User: A lone tyrosine stands out among the mostly polar residues of this site on a bacterial helix-turn-helix protein. The binder is an antibody Fv.

Target: MDKKEKIKQDFGSHLQKLRVSKDLSIRKLASRSNLEYSQVQRIEQGKVNITLSTIHALAEGLEISTAELFTY

Starting Fv: VH: QVQLVQSGAEVKKPGASVKVSCKASGYLSPNTFFSWVRQAPGQGLEWMGVIALDFKPKYAQKLQGRVTMTTDTSTSTAYMELRSLRSDDTAVYYCARQYRYSFDVWGQGTTVTVSS VL: DIQMTQSPSSLSASVGDRVTITCRASEDINNILSWYQQKPGKAPKLLIYAADNLETGVPSRFSGSGSGTDFTLTISSLQPEDFATYYCQQDDQFITFGQGTKLEIK

Folding the sequences together gives this model.
Amino acid sequence: MDKKEKIKQDFGSHLQKLRVSKDLSIRKLASRSNLEYSQVQRIEQGKVNITLSTIHALAEGLEISTAELFTY
Amino acid sequence: QVQLVQSGAEVKKPGASVKVSCKASGYLSPNTFFSWVRQAPGQGLEWMGVIALDFKPKYAQKLQGRVTMTTDTSTSTAYMELRSLRSDDTAVYYCARQYRYSFDVWGQGTTVTVSS
Amino acid sequence: DIQMTQSPSSLSASVGDRVTITCRASEDINNILSWYQQKPGKAPKLLIYAADNLETGVPSRFSGSGSGTDFTLTISSLQPEDFATYYCQQDDQFITFGQGTKLEIK
């Protein structure tokens, strides 16, 4: 697995872990982040190289800092 | 390739507890989810809960308060303990690894019989 | 919680038949839907993931389709070894399985 794919997969797995730990469905996190259901799903599957604005949207939806998104 | 090997069959009385183990061979990512799924005789599959490393387990609502799931990283083993057993807890208990929302690896199952 | 309803609960079919099993979710689950085969005395085996992707080693006579709330598992030409119970499964906040479809070979 190349480095770019590993980065996306590791983030996606971490995001799913955070979401589940917060008792959030994919739909609920998407709604709270003002993202589409499929955007959150694809991020968790490691299929997306996310933008800075998406990082901030996810942190807001999870009610955590952006730094916490990358602590893994 | 990952294989999951579970502990052997258990016979218990109502009110007792049971602890089933699931040992993984091969590499386990720290973010890998493992679930426990049970199946009563002649019945369908019922999800019990999920655990991962450094993660507070999440349990099915109907089992909340009676189940504890833990891991031992040093032995690559997951555990599920079910307390205050009732006869309707008689089932085969499976551990399963989750990959991208699906269970791609299953343990062989552990039969737990709860009888007077 | 998202409820998964399978149809039919059981069916009998002959070798060579085309068999269709359906699964309905109580909410839109996009394509996060898996199908499993379980033979008596054995653990379930993953057949289809993400609604329509065939798991490695699964015969091509198996296929999945659907998105949203309505999903279908199809066996294009039934074989004797396909006698089993089939389950659909979703994962959102809580994981749920359909109640199962028992397929009997005539």

How should I read the swaps?

Advisor: Every structure and binding effect here is inferred by computation, not observed. Numbering runs sequentially along each chain. Binder residues carry VH or VL, and unlabelled residues are the target's. Each design is built on, and compared with, the best design so far.

User: What does VH N31I/VL D28S do?

Advisor: The modelled interface deteriorates. In CDR-H1, isoleucine still rests on S13 but cannot keep the asparagine's hydrogen bond to K17. In CDR-L1, serine preserves the backbone bond to R27 but removes a negative charge near that arginine. Either loss could matter.

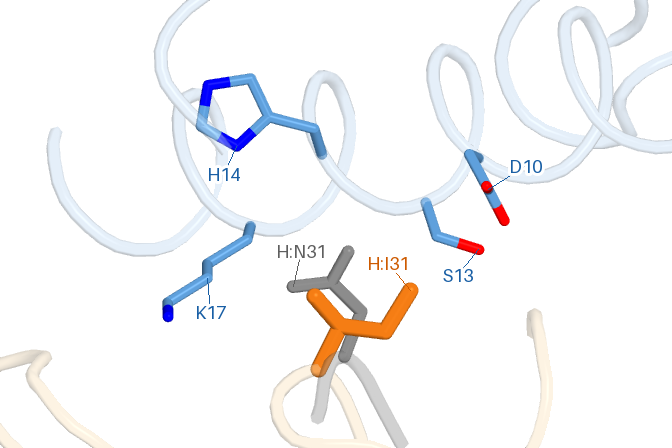
VH N31I beside D10, S13, H14 and K17, with the old side chain gray, the new one orange and target residues blue. Only one of the repeated predictions is pictured each time, with dashes for its possible hydrogen bonds; a bond that most other predictions lack is treated as absent in the text.

User: And VH F33Y/VL D28E?

Advisor: This design is far inferior by the score. VH F33 lies against Q16, K17 and V20, where an added hydroxyl may fit badly, while glutamate lengthens the acid near R27. The variant has no reliable predicted placement, so the cause stays open.

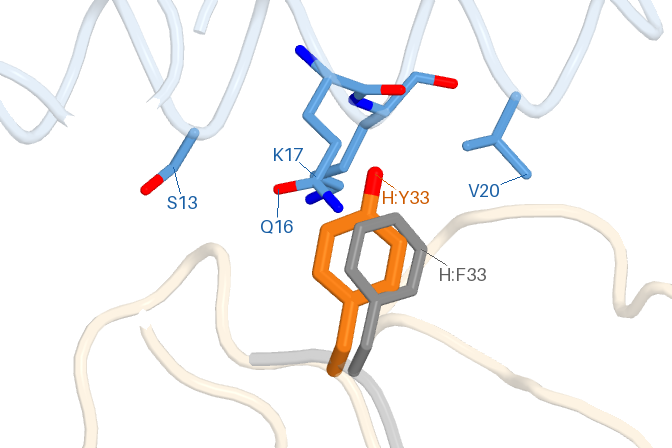
VH F33Y with S13, Q16, K17 and V20.

User: What about VH A52L?

Advisor: The modelled interface improves. Alanine in CDR-H2 only grazes K17, whereas leucine reaches V20 and S21, probably filling spare room beside the hydrophobic valine. VH L53 loses its backbone bond to K17, but VH F55 gains L18, and VH R100 gains hydrogen bonds to Q9 and Q16. This becomes the best design so far.

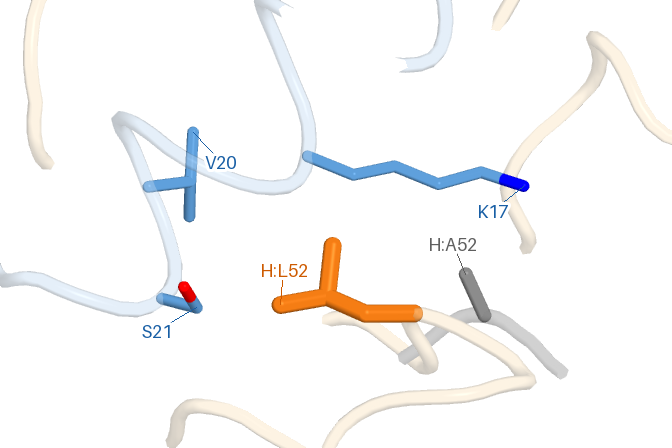
VH A52L with K17, V20 and S21.

User: How does VL I32S/F94Y fare?

Advisor: It is inferior by the score. Isoleucine in CDR-L1 sits against Y37 and Q41, which the small serine hardly reaches. The tyrosine in CDR-L3 adds a hydrogen bond to D23, but VH R100 loses its bonds to Q9, Q16 and E44. The gain apparently cannot offset these losses.

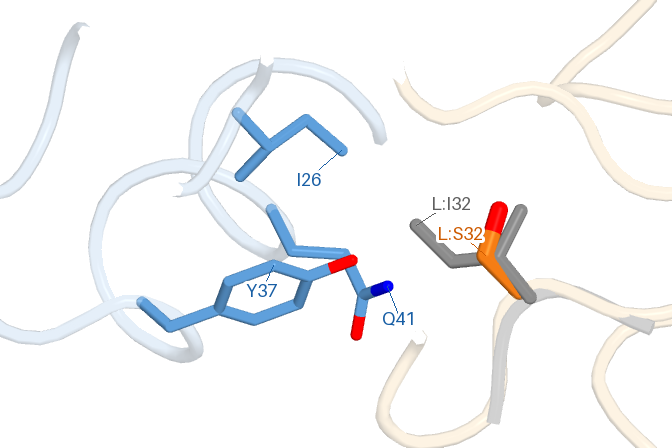
VL I32S with I26, Y37 and Q41.

User: What happens with VH L52M/Y101T?

Advisor: The modelled interface deteriorates sharply. VH Y101 in CDR-H3 spans Q16, I26, Q41 and Q45 and hydrogen-bonds to E44, a reach threonine lacks. Methionine also puts a more flexible chain by V20 and S21. With no dependable binding arrangement predicted, neither swap can be singled out.

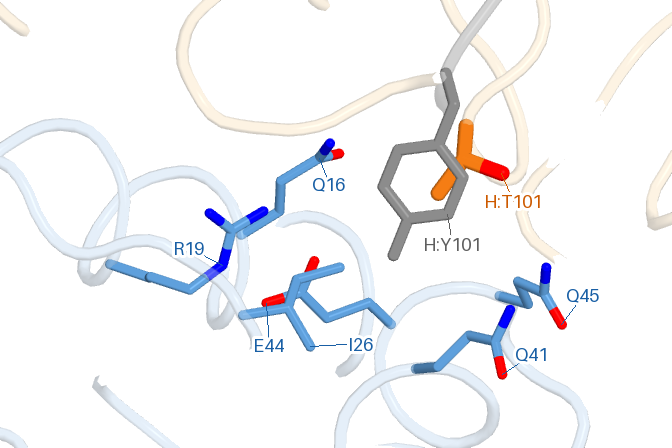
VH Y101T with Q16, I26, Q41, E44 and Q45.

User: And VH F33P/VL I32S?

Advisor: By the score, this is inferior. Proline gives up the ring's packing against Q16 and K17, merely brushing Q16. Serine now hydrogen-bonds to Y37 and Q41, yet VH R100 again loses its bonds to Q9 and Q16. New polar contacts seem a poor trade for the lost packing.

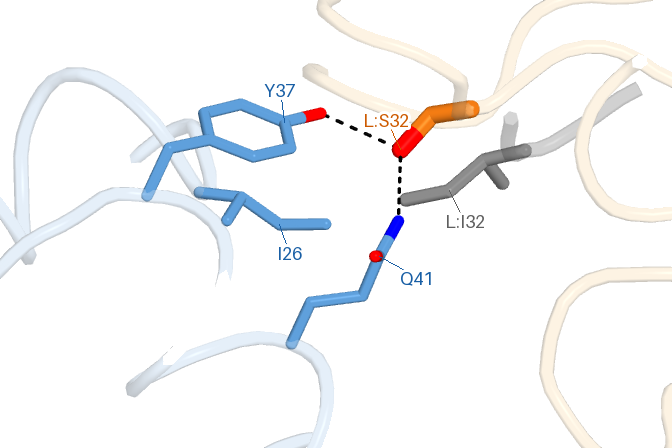
VL I32S with I26, Y37 and Q41.

User: What comes of VH L52I/VL I32K?

Advisor: A large deterioration of the modelled interface. Isoleucine branches closer to the backbone than leucine and may fit differently against V20 and S21. Lysine puts a charge where a hydrophobic side chain meets Y37 and Q41. Both explanations are tentative, because the prediction settles on no trustworthy pose.

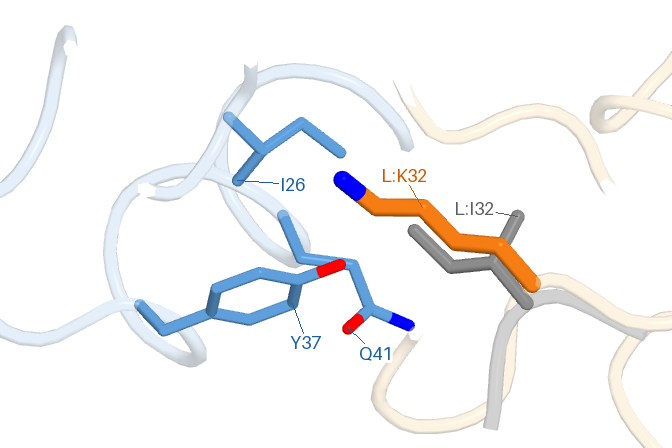
VL I32K, laid onto the earlier design's pose, with I26, Y37 and Q41.

User: How about VH N31I/VL D28P?

Advisor: The result is far inferior by the score. VH N31 now hydrogen-bonds to D10, and isoleucine can only lean on D10 and S13. Proline, with neither a charge nor a backbone NH, loses the salt bridge and backbone bond to R27. VH R100 sheds hydrogen bonds too, so the damage may extend beyond the swapped positions.

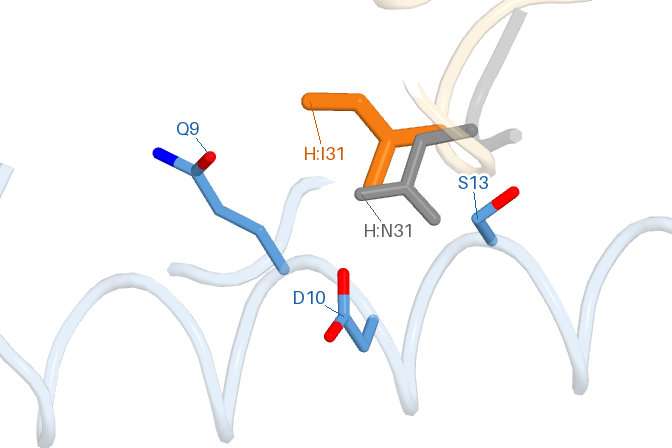
VH N31I with Q9, D10 and S13.

User: What does VH R100S/VL D92R do?

Advisor: The modelled interface deteriorates greatly. VH R100 in CDR-H3 links Q9 and Q16 to E44 and Q45, a distance serine is probably too short to cover. VL D92 in CDR-L3 contacts R19, S25 and I26, and an arginine there might repel R19. No convincing pose emerges to test either idea.

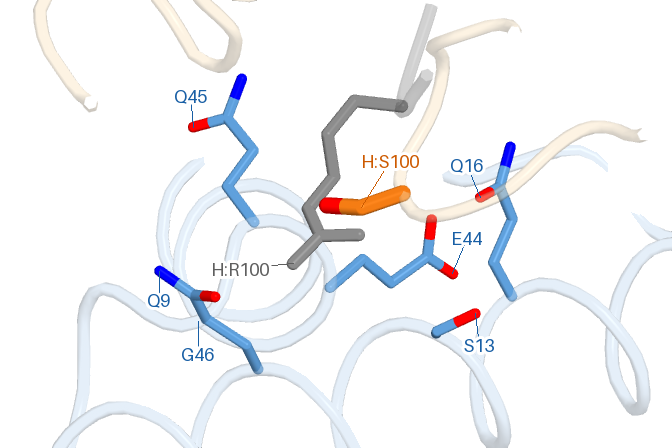
VH R100S with Q9, S13, Q16, E44 and Q45.

User: And VH R100K/VL D92E?

Advisor: This pair is superior by the score. Lysine keeps the arginine's contacts, adds a hydrogen bond to S13 and rests against E44. Glutamate loses the backbone bond to R19 but retains S25 and I26, and it gains hydrogen bonds to Y37 and the R27 backbone. Nearby, VL I32 shifts from Y37 to I26, and VL N30 loses its bond to Q41. Keeping both charges while changing reach seems to suit the site, though the credit cannot be divided. Both swaps carry forward.

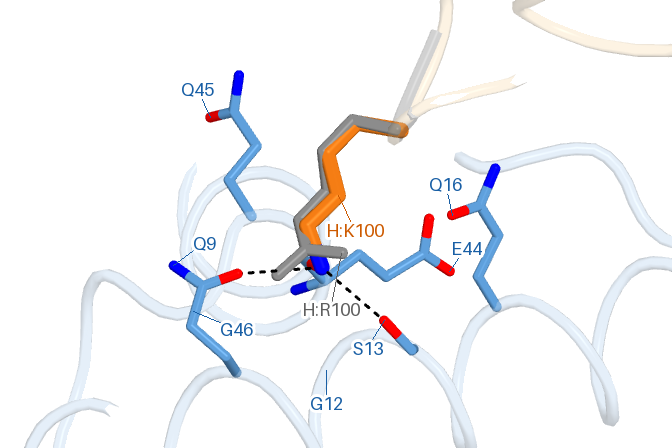
VH R100K with Q9, S13, Q16, E44 and Q45.

User: What about VL I32V/D91N?

Advisor: The modelled interface improves. Valine stays hydrophobic, keeps I26 and exchanges Q41 for Y37. Asparagine in CDR-L3, like the aspartate, scarcely meets Q16 and I26, and VL Q93 loses contact with L24. A snugger fit or the removal of a poorly paired charge could help, but the contacts do not settle it. This is now the best design so far.

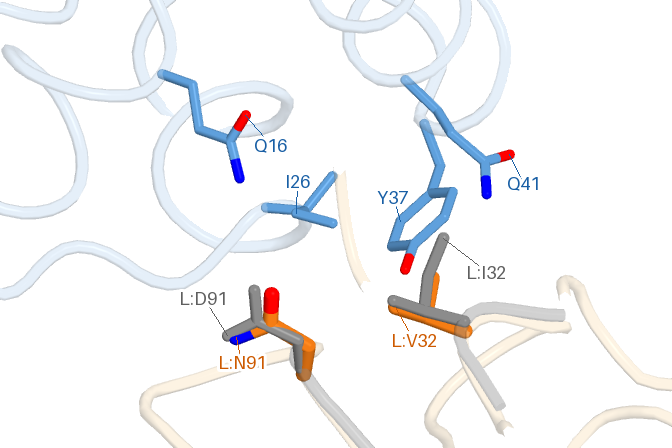
VL I32V/D91N with Q16, I26, Y37 and Q41.

User: How does VH Y101L fare?

Advisor: Here the modelled interface deteriorates substantially. Leucine touches Q16, I26, E44 and Q45 but loses Q41 and cannot hydrogen-bond to E44. VH F33 also slips off K17, and VH F55 off H14, despite new bonds from CDR-H1 to K6 and D10. Because the swap stands alone, it suggests that the tyrosine's ring, hydroxyl or both help seat the Fv.

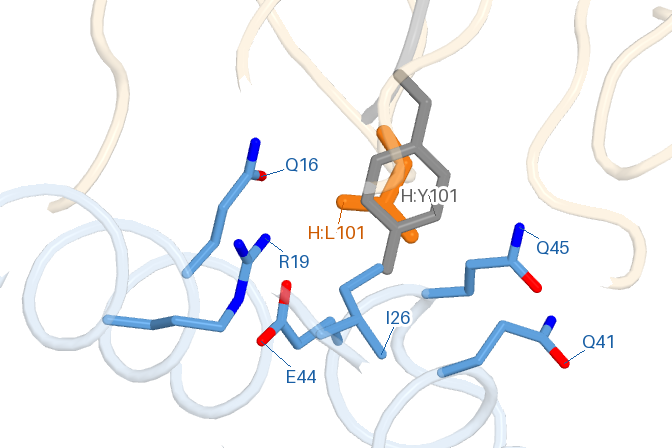
VH Y101L with Q16, I26, Q41, E44 and Q45.

User: And VH Y101L/VL N31K?

Advisor: It is inferior by the score. Leucine again lacks the bond to E44, and lysine in CDR-L1 replaces a hydrogen bond to Q41 with a glancing touch. VH N31 picks up a bond to H14, but the contacts do not clearly explain why the drop is smaller than with leucine alone.

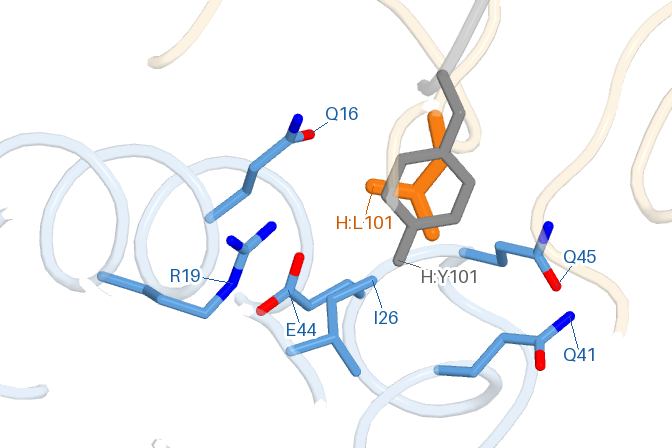
VH Y101L with Q16, I26, Q41, E44 and Q45.

User: What happens with VH Y99G/VL F94W?

Advisor: By the score, this design is far inferior. Tryptophan keeps the phenylalanine's contact with D23 and adds V20. Glycine has no lasting target contact, but the tyrosine only skims Q9 anyway. The contacts therefore leave the drop unexplained. Glycine might loosen CDR-H3, or tryptophan might crowd its neighbours.

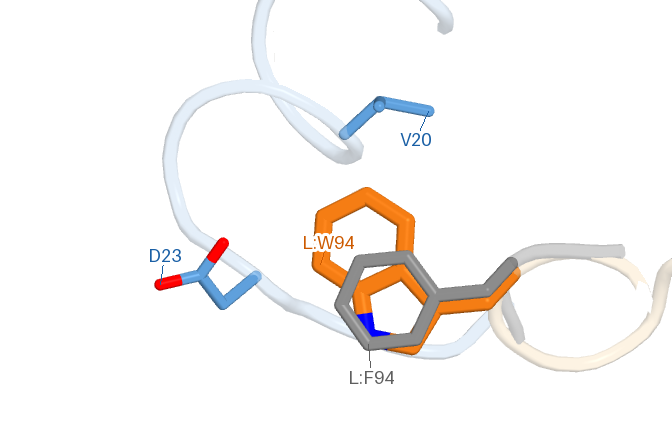
VL F94W with V20 and D23.

User: What about VH Y99L/Y101L?

Advisor: The modelled interface deteriorates. VH L99 just brushes Q9 and S13, while VH L101 loses I26, Q41 and the hydrogen bond to E44. CDR-H1 gains contact with Y72, but VH F33 and VH F55 again let go of K17 and H14. The missing VH Y101 is the likeliest cause.

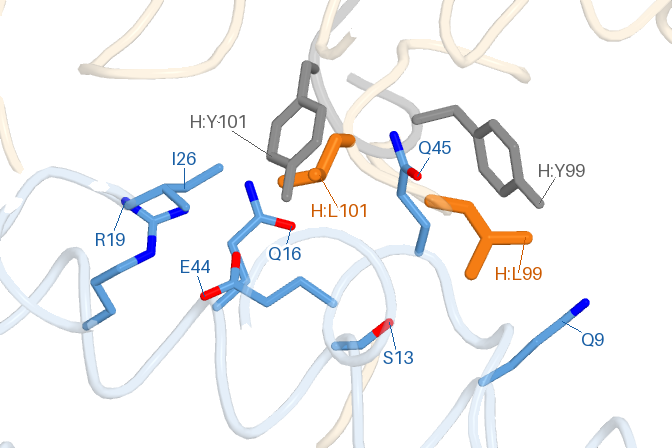
VH Y99L/Y101L with Q9, S13, Q16, I26, E44 and Q45.

User: Which design comes out best overall?

Advisor: The one carrying VH A52L/R100K and VL I32V/D91N/D92E. It is far superior to the start by the score, and its interface is predicted with confidence.

Its sequence: VH: QVQLVQSGAEVKKPGASVKVSCKASGYLSPNTFFSWVRQAPGQGLEWMGVILLDFKPKYAQKLQGRVTMTTDTSTSTAYMELRSLRSDDTAVYYCARQYKYSFDVWGQGTTVTVSS VL: DIQMTQSPSSLSASVGDRVTITCRASEDINNVLSWYQQKPGKAPKLLIYAADNLETGVPSRFSGSGSGTDFTLTISSLQPEDFATYYCQQNEQFITFGQGTKLEIK

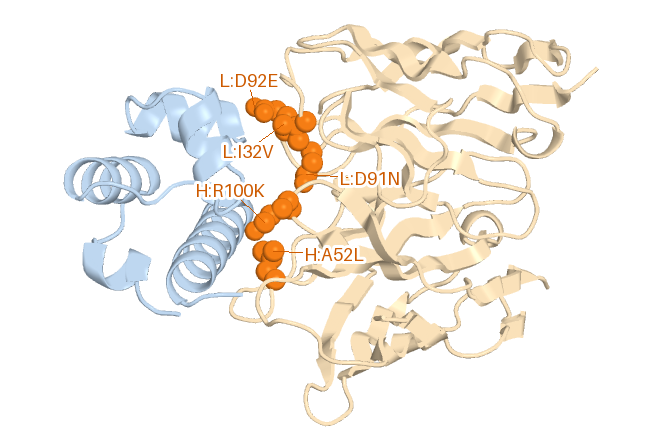
The whole final complex, with the target pale blue, the binder pale orange and side chains that differ from the start as orange spheres.

User: So what does this target want from a binder?

Advisor: The predictions favor hydrophobic packing surrounded by well-placed polar groups. The clearest evidence, from single swaps, supports leucine at VH 52 against V20 and S21, and tyrosine at VH 101 reaching I26, Q41 and E44. VH F33 and VH F55 add rings along the helix bearing K17.

Paired swaps favor a long positive side chain at VH 100, with lysine linking Q9 and S13 to E44, and glutamate at VL 92 reaching Y37. They also favor a compact hydrophobic valine at VL 32 against I26 and Y37, alongside neutral VL N91. The best design keeps salt bridges from VH K58 to D23 and from VL D28 to R27, plus hydrogen bonds from VH N31 to D10 and from VL N31 to Q41.

Above all, the predictions argue against replacing VH Y101 with a smaller, nonaromatic residue. More tentatively, they disfavor serine or lysine at VL 32, isoleucine at VH 31, proline at contact positions in CDR-H1 or CDR-L1, and removing or reversing the charges at VH 100 and VL 92.